# Mutating a nanobody against Ignisphaera aggregans RecB

The target was the recombinase RecB from Ignisphaera aggregans, possibly a single domain of it.

Target sequence: MSKAIYLVAYVPSSPHRLQDLAKLAFSMNFITAFIAVKPVGVAAQSGIPEVFRLAYKLDKRFLVFPRLQDLKELMNIDLLVLVVHSDEVPDLCEVGIAESNSIALVVQTGETPFTREDVALGKLAKLSELDSYKSPNAVADAAIALVKLRNILKKGSC

Starting nanobody: QVQLVESGGGSVQPGESLRLSCQASGRISGVYSTAWYRQAPGKQRELVARILFDGSTKYGDSAWGRFTISRDNTRNTVYLQMTSLNVEDTAVYYCNGAYFDDEGYVNLKSYWGRGTQVTVSS

Backbone model:
């Protein structure tokens, strides 16, 4: 059975960014579903309904959960990868993707940082390709991370 | 502020062992990781070993199989046990620590020790 792969928007607040992440996830066949965790504000009010409409139109899966912990407890996802921009964390290639049966790639979609409790659920990872500029937008982070992930899954290496 | 102080460096002959210590002091708001790096003259700094808060470890290529990183939480100390040393291990060894911020968010703060010299020669 092929691995289950999820793109997760962490605490999205912008409906446009949420929609862009959904479009990215739905454009890649290896992605099992797009997930929003703890959507807030206008993203919750208008973004979530629009992404459900897009998912229905494209025959894709979209899920919403109130807590990051639900990905472990309710979906039994083996590895949560929390994407951050910090020199002190392992690269995405180093966090055990090849050994995992299901992976959630969790990207920060706004200014809400991960908490210590979130880190206890998974592993922090960086994108070493971004070592010169540390504040790209969430869609760029997701795109780079998804390409790296696909390469790891196909080649067994970065 | 966190201060990292390395100790245990020195001069040894090939084949001998050393244990480096990195003691953390000051305001400790939660460790994410502690790592040993090394830098030989004219070379870039390289990872030797890293231990994460959950106990998982990673070793650099040159250290694998010969060095062991370990942690004593009661002393706020991380050790690097080095065995089977050779002349290529001569370098300044640096302790690095990454810490969660005071609010408990993942805004990691990085601190470096001053380093301790390890010299392996006949």
């Amino acid at each position: 059975m092929s691995k289950a792969i999820y793109l997760v928007a962490y605490v999205p607040s912008s409906p446009h960014r949420l929609q862009d992440l959904a479009k990215l996830a739905f454009s890649m066949n290896f992605i099992t579903a797009f997930i929003a965790v703890k959507p807030v504000g206008v993203a919750a009010q208008s973004g979530i309904p629009e992404v459900f409409r897009l998912a229905y139109k494209l025959d894709k899966r979209f899920l919403v959960f109130p807590r990051l912990q639900d990905l472990k407890e309710l979906m039994n996802i083996d590895l949560l990868v929390l994407v951050v921009h910090s020199d002190e964390v392992p690269d995405l290639c180093e966090v055990g993707i090849a050994e995992s049966n299901s992976i959630a790639l969790v990207v920060q979609t706004g200014e809400t940082p991960f908490t210590r409790e979130d880190v206890a659920l998974g592993k922090l990872a960086k994108l070493s390709e971004l070592d010169s500029y540390k504040s790209p937008n969430a869609v760029a982070d997701a795109a780079i991370a998804l390409v790296k992930l696909r390469n790891i899954l196909k080649k067994g290496s970065c | 502020q966190v201060q990292l102080v390395e100790s245990g460096g020195g001069s040894v002959q090939p084949g001998e062992s050393l244990r480096l210590s990195c003691q953390a002091s000051g305001r400790i708001s939660g460790v994410y990781s502690t790592a040993w790096y090394r830098q030989a003259p004219g070379k870039q700094r390289e990872l030797v070993a890293r231990i994460l808060f959950d106990g998982s470890t990673k070793y650099g290529d040159s250290a694998w199989g010969r060095f062991t990183i370990s942690r004593d939480n009661t002393r706020n100390t991380v050790y690097l046990q080095m065995t089977s040393l050779n002349v290529e291990d001569t370098a300044v060894y640096y302790c690095n620590g990454a810490y969660f911020d005071d609010e408990g968010y993942v805004n990691l703060k990085s601190y470096w020790g001053r380093g301790t010299q390890v010299t392996v020669s006949s």

The site consisted mostly of RecB loop residues (Val84, Ser86, Glu88, Val89, Pro90, Pro113, Phe114 and Thr115), along with helical Glu94, Arg116 and Val119 and the strand residue Leu124. All structures and binding changes here were computed, and none was measured in the lab.

Each mutant was compared with the template, the best design up to that point. Numbering runs sequentially along each chain and follows no antibody scheme.

## 1. Asn107→Tyr

This CDR3 mutant ranked far lower than the starting nanobody. Asn107 had only grazed RecB Pro113, yet with tyrosine no reliable complex was predicted. The ring may have been too bulky for this part of the loop.

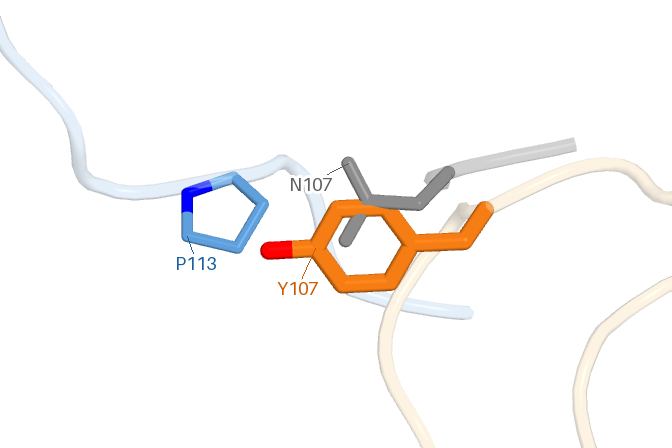
Asn107→Tyr near RecB Pro113, with the old side chain in gray, the new one in orange and the target in blue. In every panel, a dashed line is a polar contact in that particular model; the description keeps to bonds found in a majority of the models.

## 2. Gly104→Glu

Predicted affinity was essentially unchanged, and the template stayed. Like glycine, glutamate at this CDR3 position formed a backbone-to-backbone hydrogen bond with RecB Arg116, a bond that needs no particular side chain. The nanobody's Asp102 gained a backbone hydrogen bond to Arg116, while its Val106 lost contact with RecB Leu124 and its Ser110 lost a hydrogen bond to RecB Glu88.

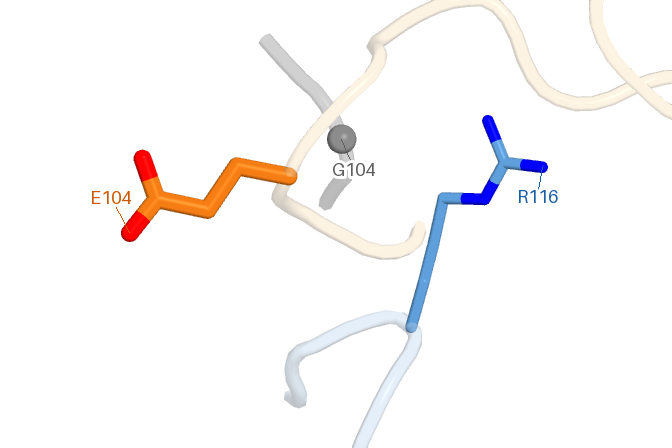
Gly104→Glu beside RecB Arg116.

## 3. Ile28→Val

Shortening this CDR1 side chain gave a mutant that ranked higher and became the template. Neither isoleucine nor valine made lasting contact with RecB, so the contacts did not explain the gain. The smaller residue may have helped the loop settle.

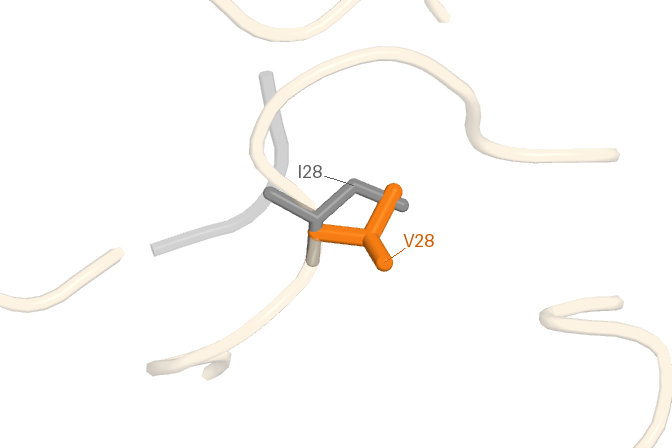
Ile28→Val, with no target residue close enough to draw.

## 4. Asn107→Tyr

On the Val28 template, this mutation again gave a far lower predicted affinity. Asn107 now had no persistent contact with RecB, but the tyrosine mutant still lacked a dependable pose. A residue can evidently matter without touching the target, perhaps by shaping its loop.

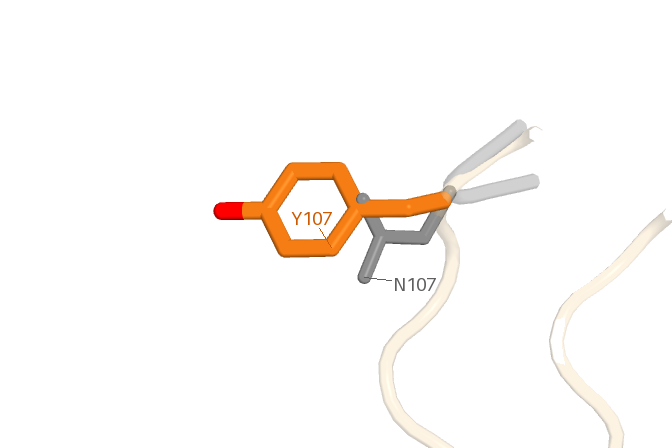
Asn107→Tyr laid onto the earlier design's pose, with no target residue near enough to show.

## 5. Gly30→Arg

An arginine here in CDR1 ranked far lower. Gly30 had just brushed RecB Arg116, and the mutant could not be placed on the target with confidence. Both crowding and repulsion between the arginines were plausible causes.

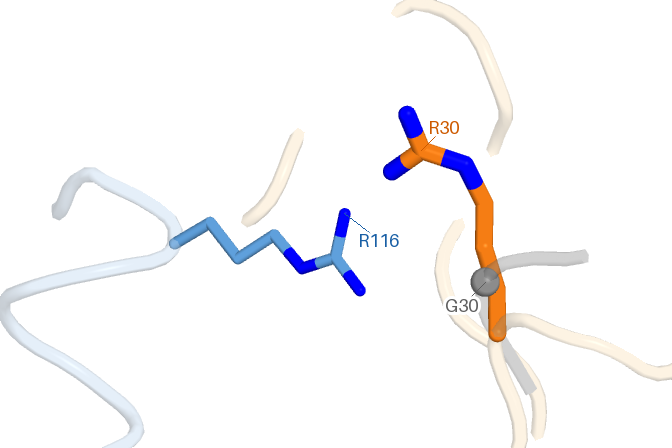
Gly30→Arg near RecB Arg116.

## 6. Gly104→Ser

The serine mutant ranked about level with the template and was not kept. The main-chain hydrogen bond to RecB Arg116 survived, and the changes seen with glutamate at nanobody Asp102, Val106 and Ser110 recurred. In addition, Ser110 packed against RecB Glu88, and the nanobody's Arg50 formed a salt bridge with RecB Glu94. Position 104 appeared to contribute mainly through its backbone.

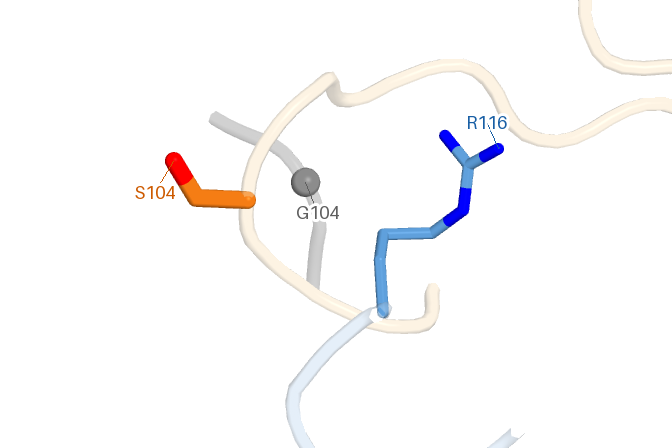
Gly104→Ser beside RecB Arg116.

## 7. Gly30→Phe

Predicted affinity was far lower with phenylalanine. In place of glycine's light touch on RecB Arg116, there was no credible binding pose. Because phenylalanine is neutral, charge repulsion could not account for both results at this position, and bulk seemed the likelier shared cause.

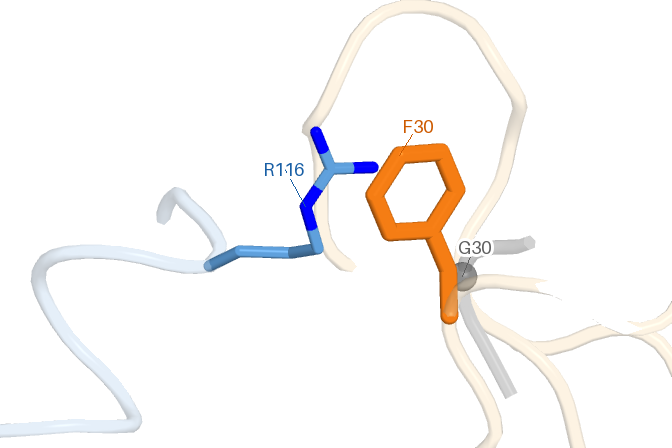
Gly30→Phe near RecB Arg116.

## 8. Gly30→Ser

This mutant ranked lower, though less severely than the arginine and phenylalanine versions. Serine kept the same marginal contact with RecB Arg116. A penalty for so small a side chain suggested that CDR1 needed either the space glycine leaves or the backbone angles it allows.

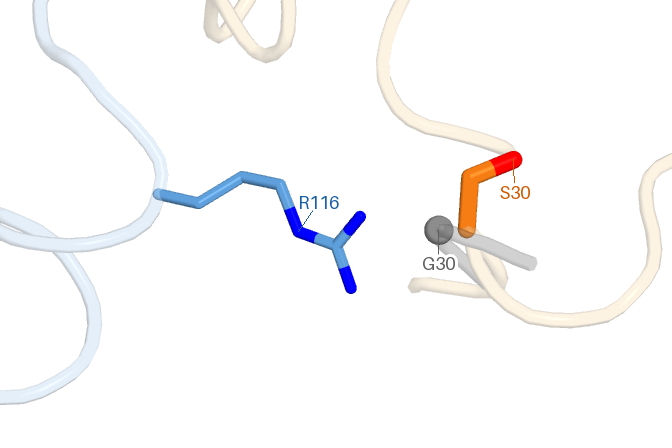
Gly30→Ser near RecB Arg116.

## 9. Tyr32→His

With histidine at this CDR1 position, predicted affinity was far lower. Tyr32 had lain against RecB Val89 and Leu124, whereas the mutant had no trustworthy pose. Histidine's smaller, more polar ring probably covered these hydrophobic residues poorly.

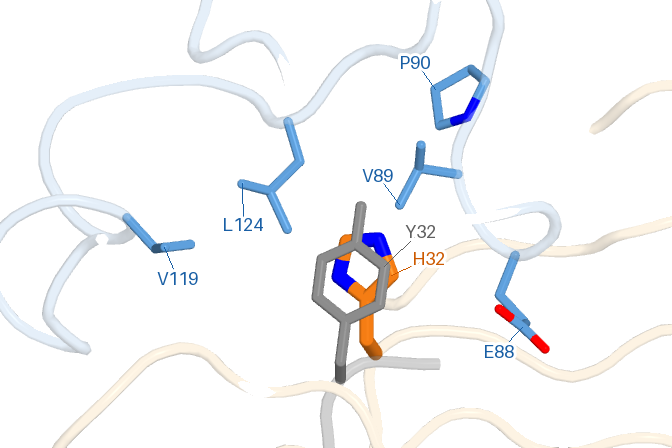
Tyr32→His among RecB Glu88, Val89, Pro90, Val119 and Leu124.

## 10. Tyr32→Arg

Arginine also ranked far lower. Tyrosine's packing on RecB Val89 and Leu124 again gave way to an uncertain complex, even though RecB Glu88 offered an opposite charge nearby. Both replacements pointed to a need for a broad, largely nonpolar ring.

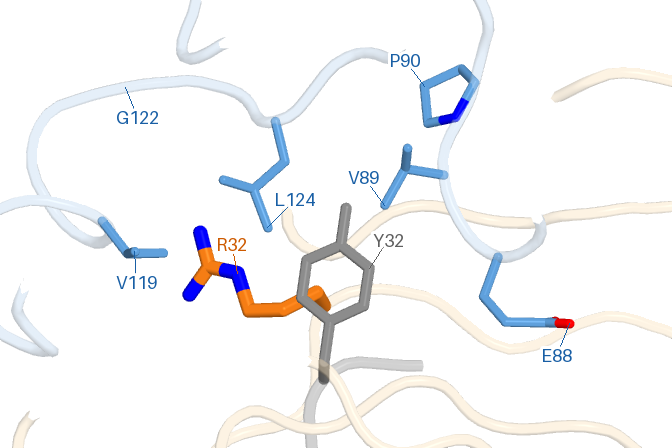
Tyr32→Arg among RecB Glu88, Val89, Pro90, Val119, Gly122 and Leu124.

## 11. Val106→Met

This CDR3 mutation left predicted affinity far lower. Val106 had paired its backbone with that of RecB Phe114 while packing against Phe114 and Leu124. Methionine yielded no convincing pose despite also being hydrophobic. Valine's short, branched side chain favors an extended backbone and may have fitted where a long, flexible one could not.

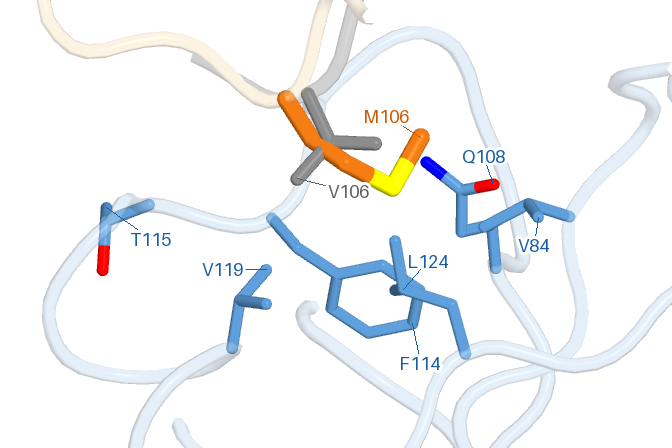
Val106→Met among RecB Val84, Gln108, Phe114, Thr115, Val119 and Leu124.

## 12. Ser33→Ala

Predicted affinity was higher, and this CDR1 mutation joined Val28 in the template. Both serine and alanine only skimmed RecB Glu88. The new contacts arose in CDR2, where Arg50 packed on RecB Pro90 and formed a salt bridge with RecB Glu94.

Removing the hydroxyl may have let the nanobody seat itself better. The salt bridge alone was an uncertain explanation, since it had also appeared with Gly104→Ser without a net gain.

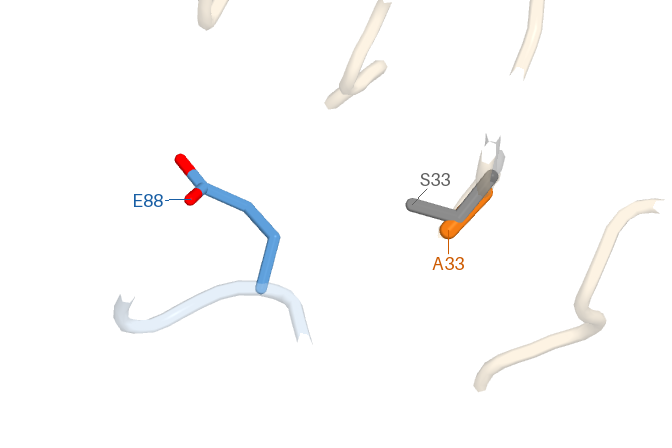
Ser33→Ala near RecB Glu88.

## 13. Phe100→Trp

The larger CDR3 ring ranked far lower than the new template. Tryptophan kept phenylalanine's packing on RecB Arg116 and Val119 and also reached Leu124, while nanobody Val106 picked up Val119. However, nanobody Ser29 lost its backbone hydrogen bond to Arg116, and Phe53 in CDR2 came off Val119. The added bulk may have displaced these neighbors, outweighing its extra reach.

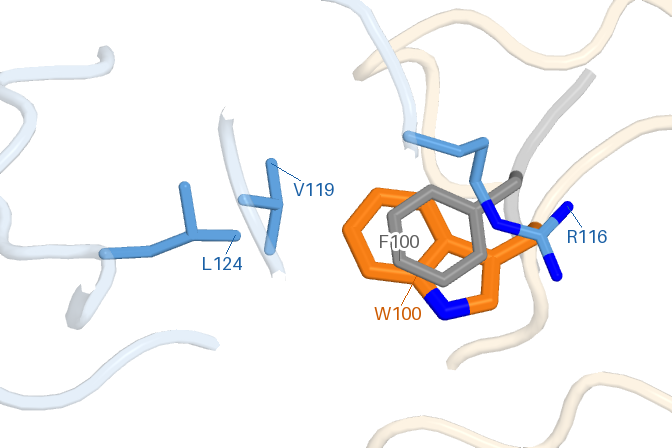
Phe100→Trp with RecB Arg116, Val119 and Leu124.

## 14. Phe100→Arg

Predicted affinity was far lower for arginine too. Phenylalanine had rested on RecB Arg116 and Val119, but the mutant found no reliable pose. An aromatic face suits both an arginine and a valine, whereas a positive charge would be expected to suit neither. Together with the tryptophan result, this suggested that both size and chemistry mattered.

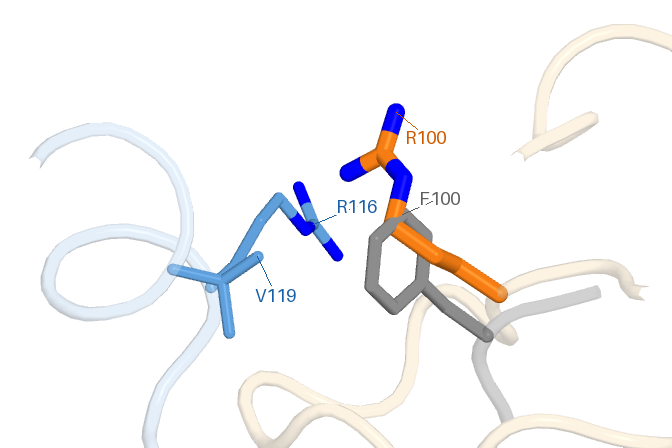
Phe100→Arg with RecB Arg116 and Val119.

## 15. Asn107→Tyr

With Val28 and Ala33 both present, this mutant once more ranked far lower. A pose was obtained this time, in which tyrosine made no stable contact where asparagine had grazed RecB Pro113. The nanobody also lost the hydrogen bond from Ser29 to RecB Arg116 and the packing of Phe53 on RecB Val119, suggesting a disturbance that spread beyond CDR3.

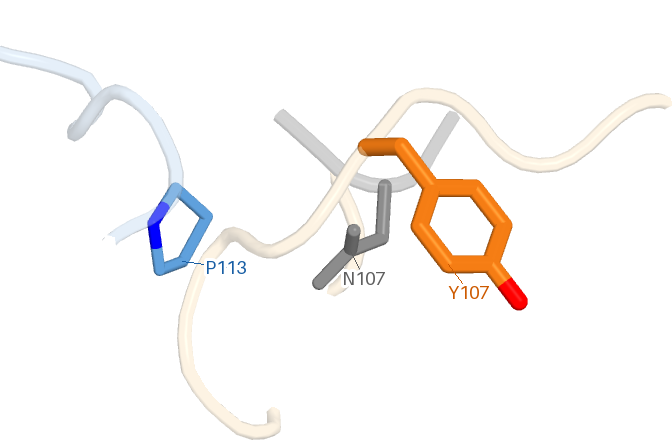
Asn107→Tyr near RecB Pro113.

## 16. Tyr105→Ala

Removing this CDR3 ring made predicted affinity far lower. Tyrosine had covered RecB Pro113 and Thr115, while alanine reached only Pro113. Nanobody Val106 gained contact with RecB Val119, but Phe53 lost it, and Ser29 lost its bond to RecB Arg116. Aromatic rings pack well on proline, and a methyl group was probably too small a substitute.

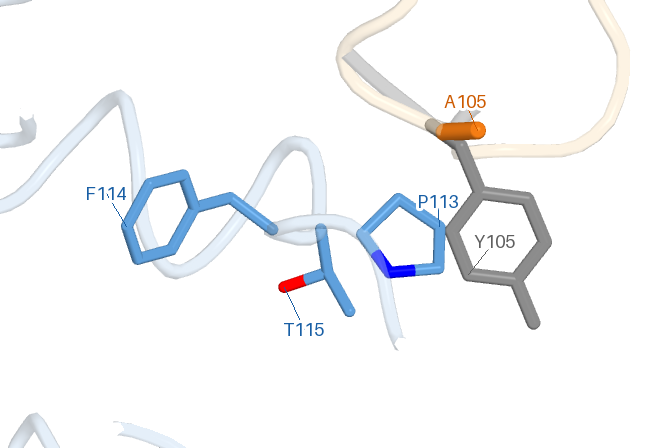
Tyr105→Ala with RecB Pro113, Phe114 and Thr115.

## 17. Tyr105→Trp

The tryptophan mutant ranked far lower as well. It packed on RecB Pro113 and Thr115 as tyrosine had, but nanobody Ser29 again lost its hydrogen bond to RecB Arg116. The contacts only partly explained so large a drop. With smaller and larger residues both disfavored, tyrosine's particular shape seemed to matter.

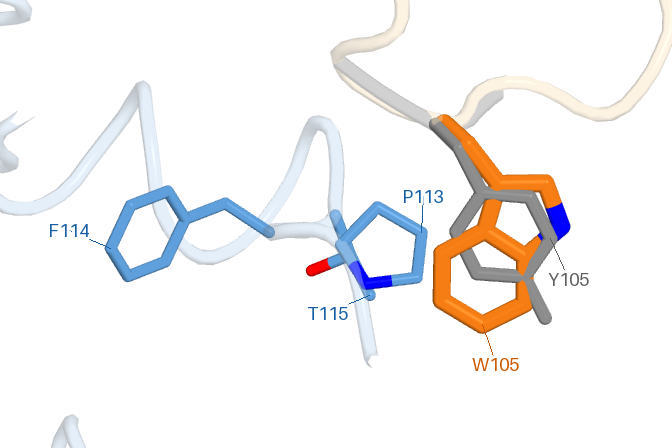
Tyr105→Trp with RecB Pro113, Phe114 and Thr115.

## The resulting nanobody

The best design carried Ile28→Val + Ser33→Ala. It ranked far higher than the starting nanobody, and its interface was predicted with confidence.

Final sequence: QVQLVESGGGSVQPGESLRLSCQASGRVSGVYATAWYRQAPGKQRELVARILFDGSTKYGDSAWGRFTISRDNTRNTVYLQMTSLNVEDTAVYYCNGAYFDDEGYVNLKSYWGRGTQVTVSS

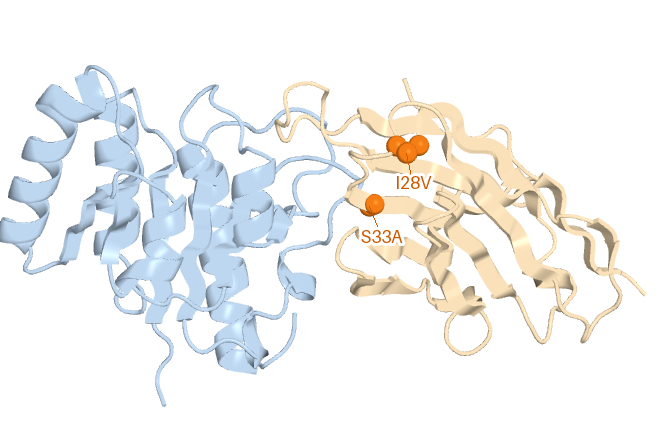
The final complex, with RecB in pale blue, the nanobody in pale orange and the side chains that differ from the start as orange spheres.

## What RecB wants from a binder

The predictions favored a CDR3 that pairs its backbone with the target's, joining position 104 to RecB Arg116 and position 106 to RecB Phe114. Position 104 tolerated glycine, serine or glutamate, but the nearby packing positions were more selective. They preferred compact Val106 against RecB Phe114, Thr115 and Leu124, Tyr105 over RecB Pro113 and Thr115, and Phe100 on RecB Arg116 and Val119. In CDR1, the preference was for aromatic Tyr32 on RecB Val89 and Leu124.

Other modelled contacts were never tested by direct mutation. In CDR2, Arg50 and Lys58 supplied positive charge to RecB Glu94, Arg50 and Leu52 packed on RecB Pro90, and Phe53 covered RecB Val119. Ala98 and Ser110 met RecB Glu88, and Ser29 made a backbone hydrogen bond to RecB Arg116.

The predictions argued against replacing Gly30, putting tyrosine at 107 or methionine at 106, and exchanging the rings at 32, 100 and 105 for the larger, smaller or charged residues tried. The computed gains came from slightly smaller CDR1 residues, Val28 and Ala33, which themselves had little or no contact with the target.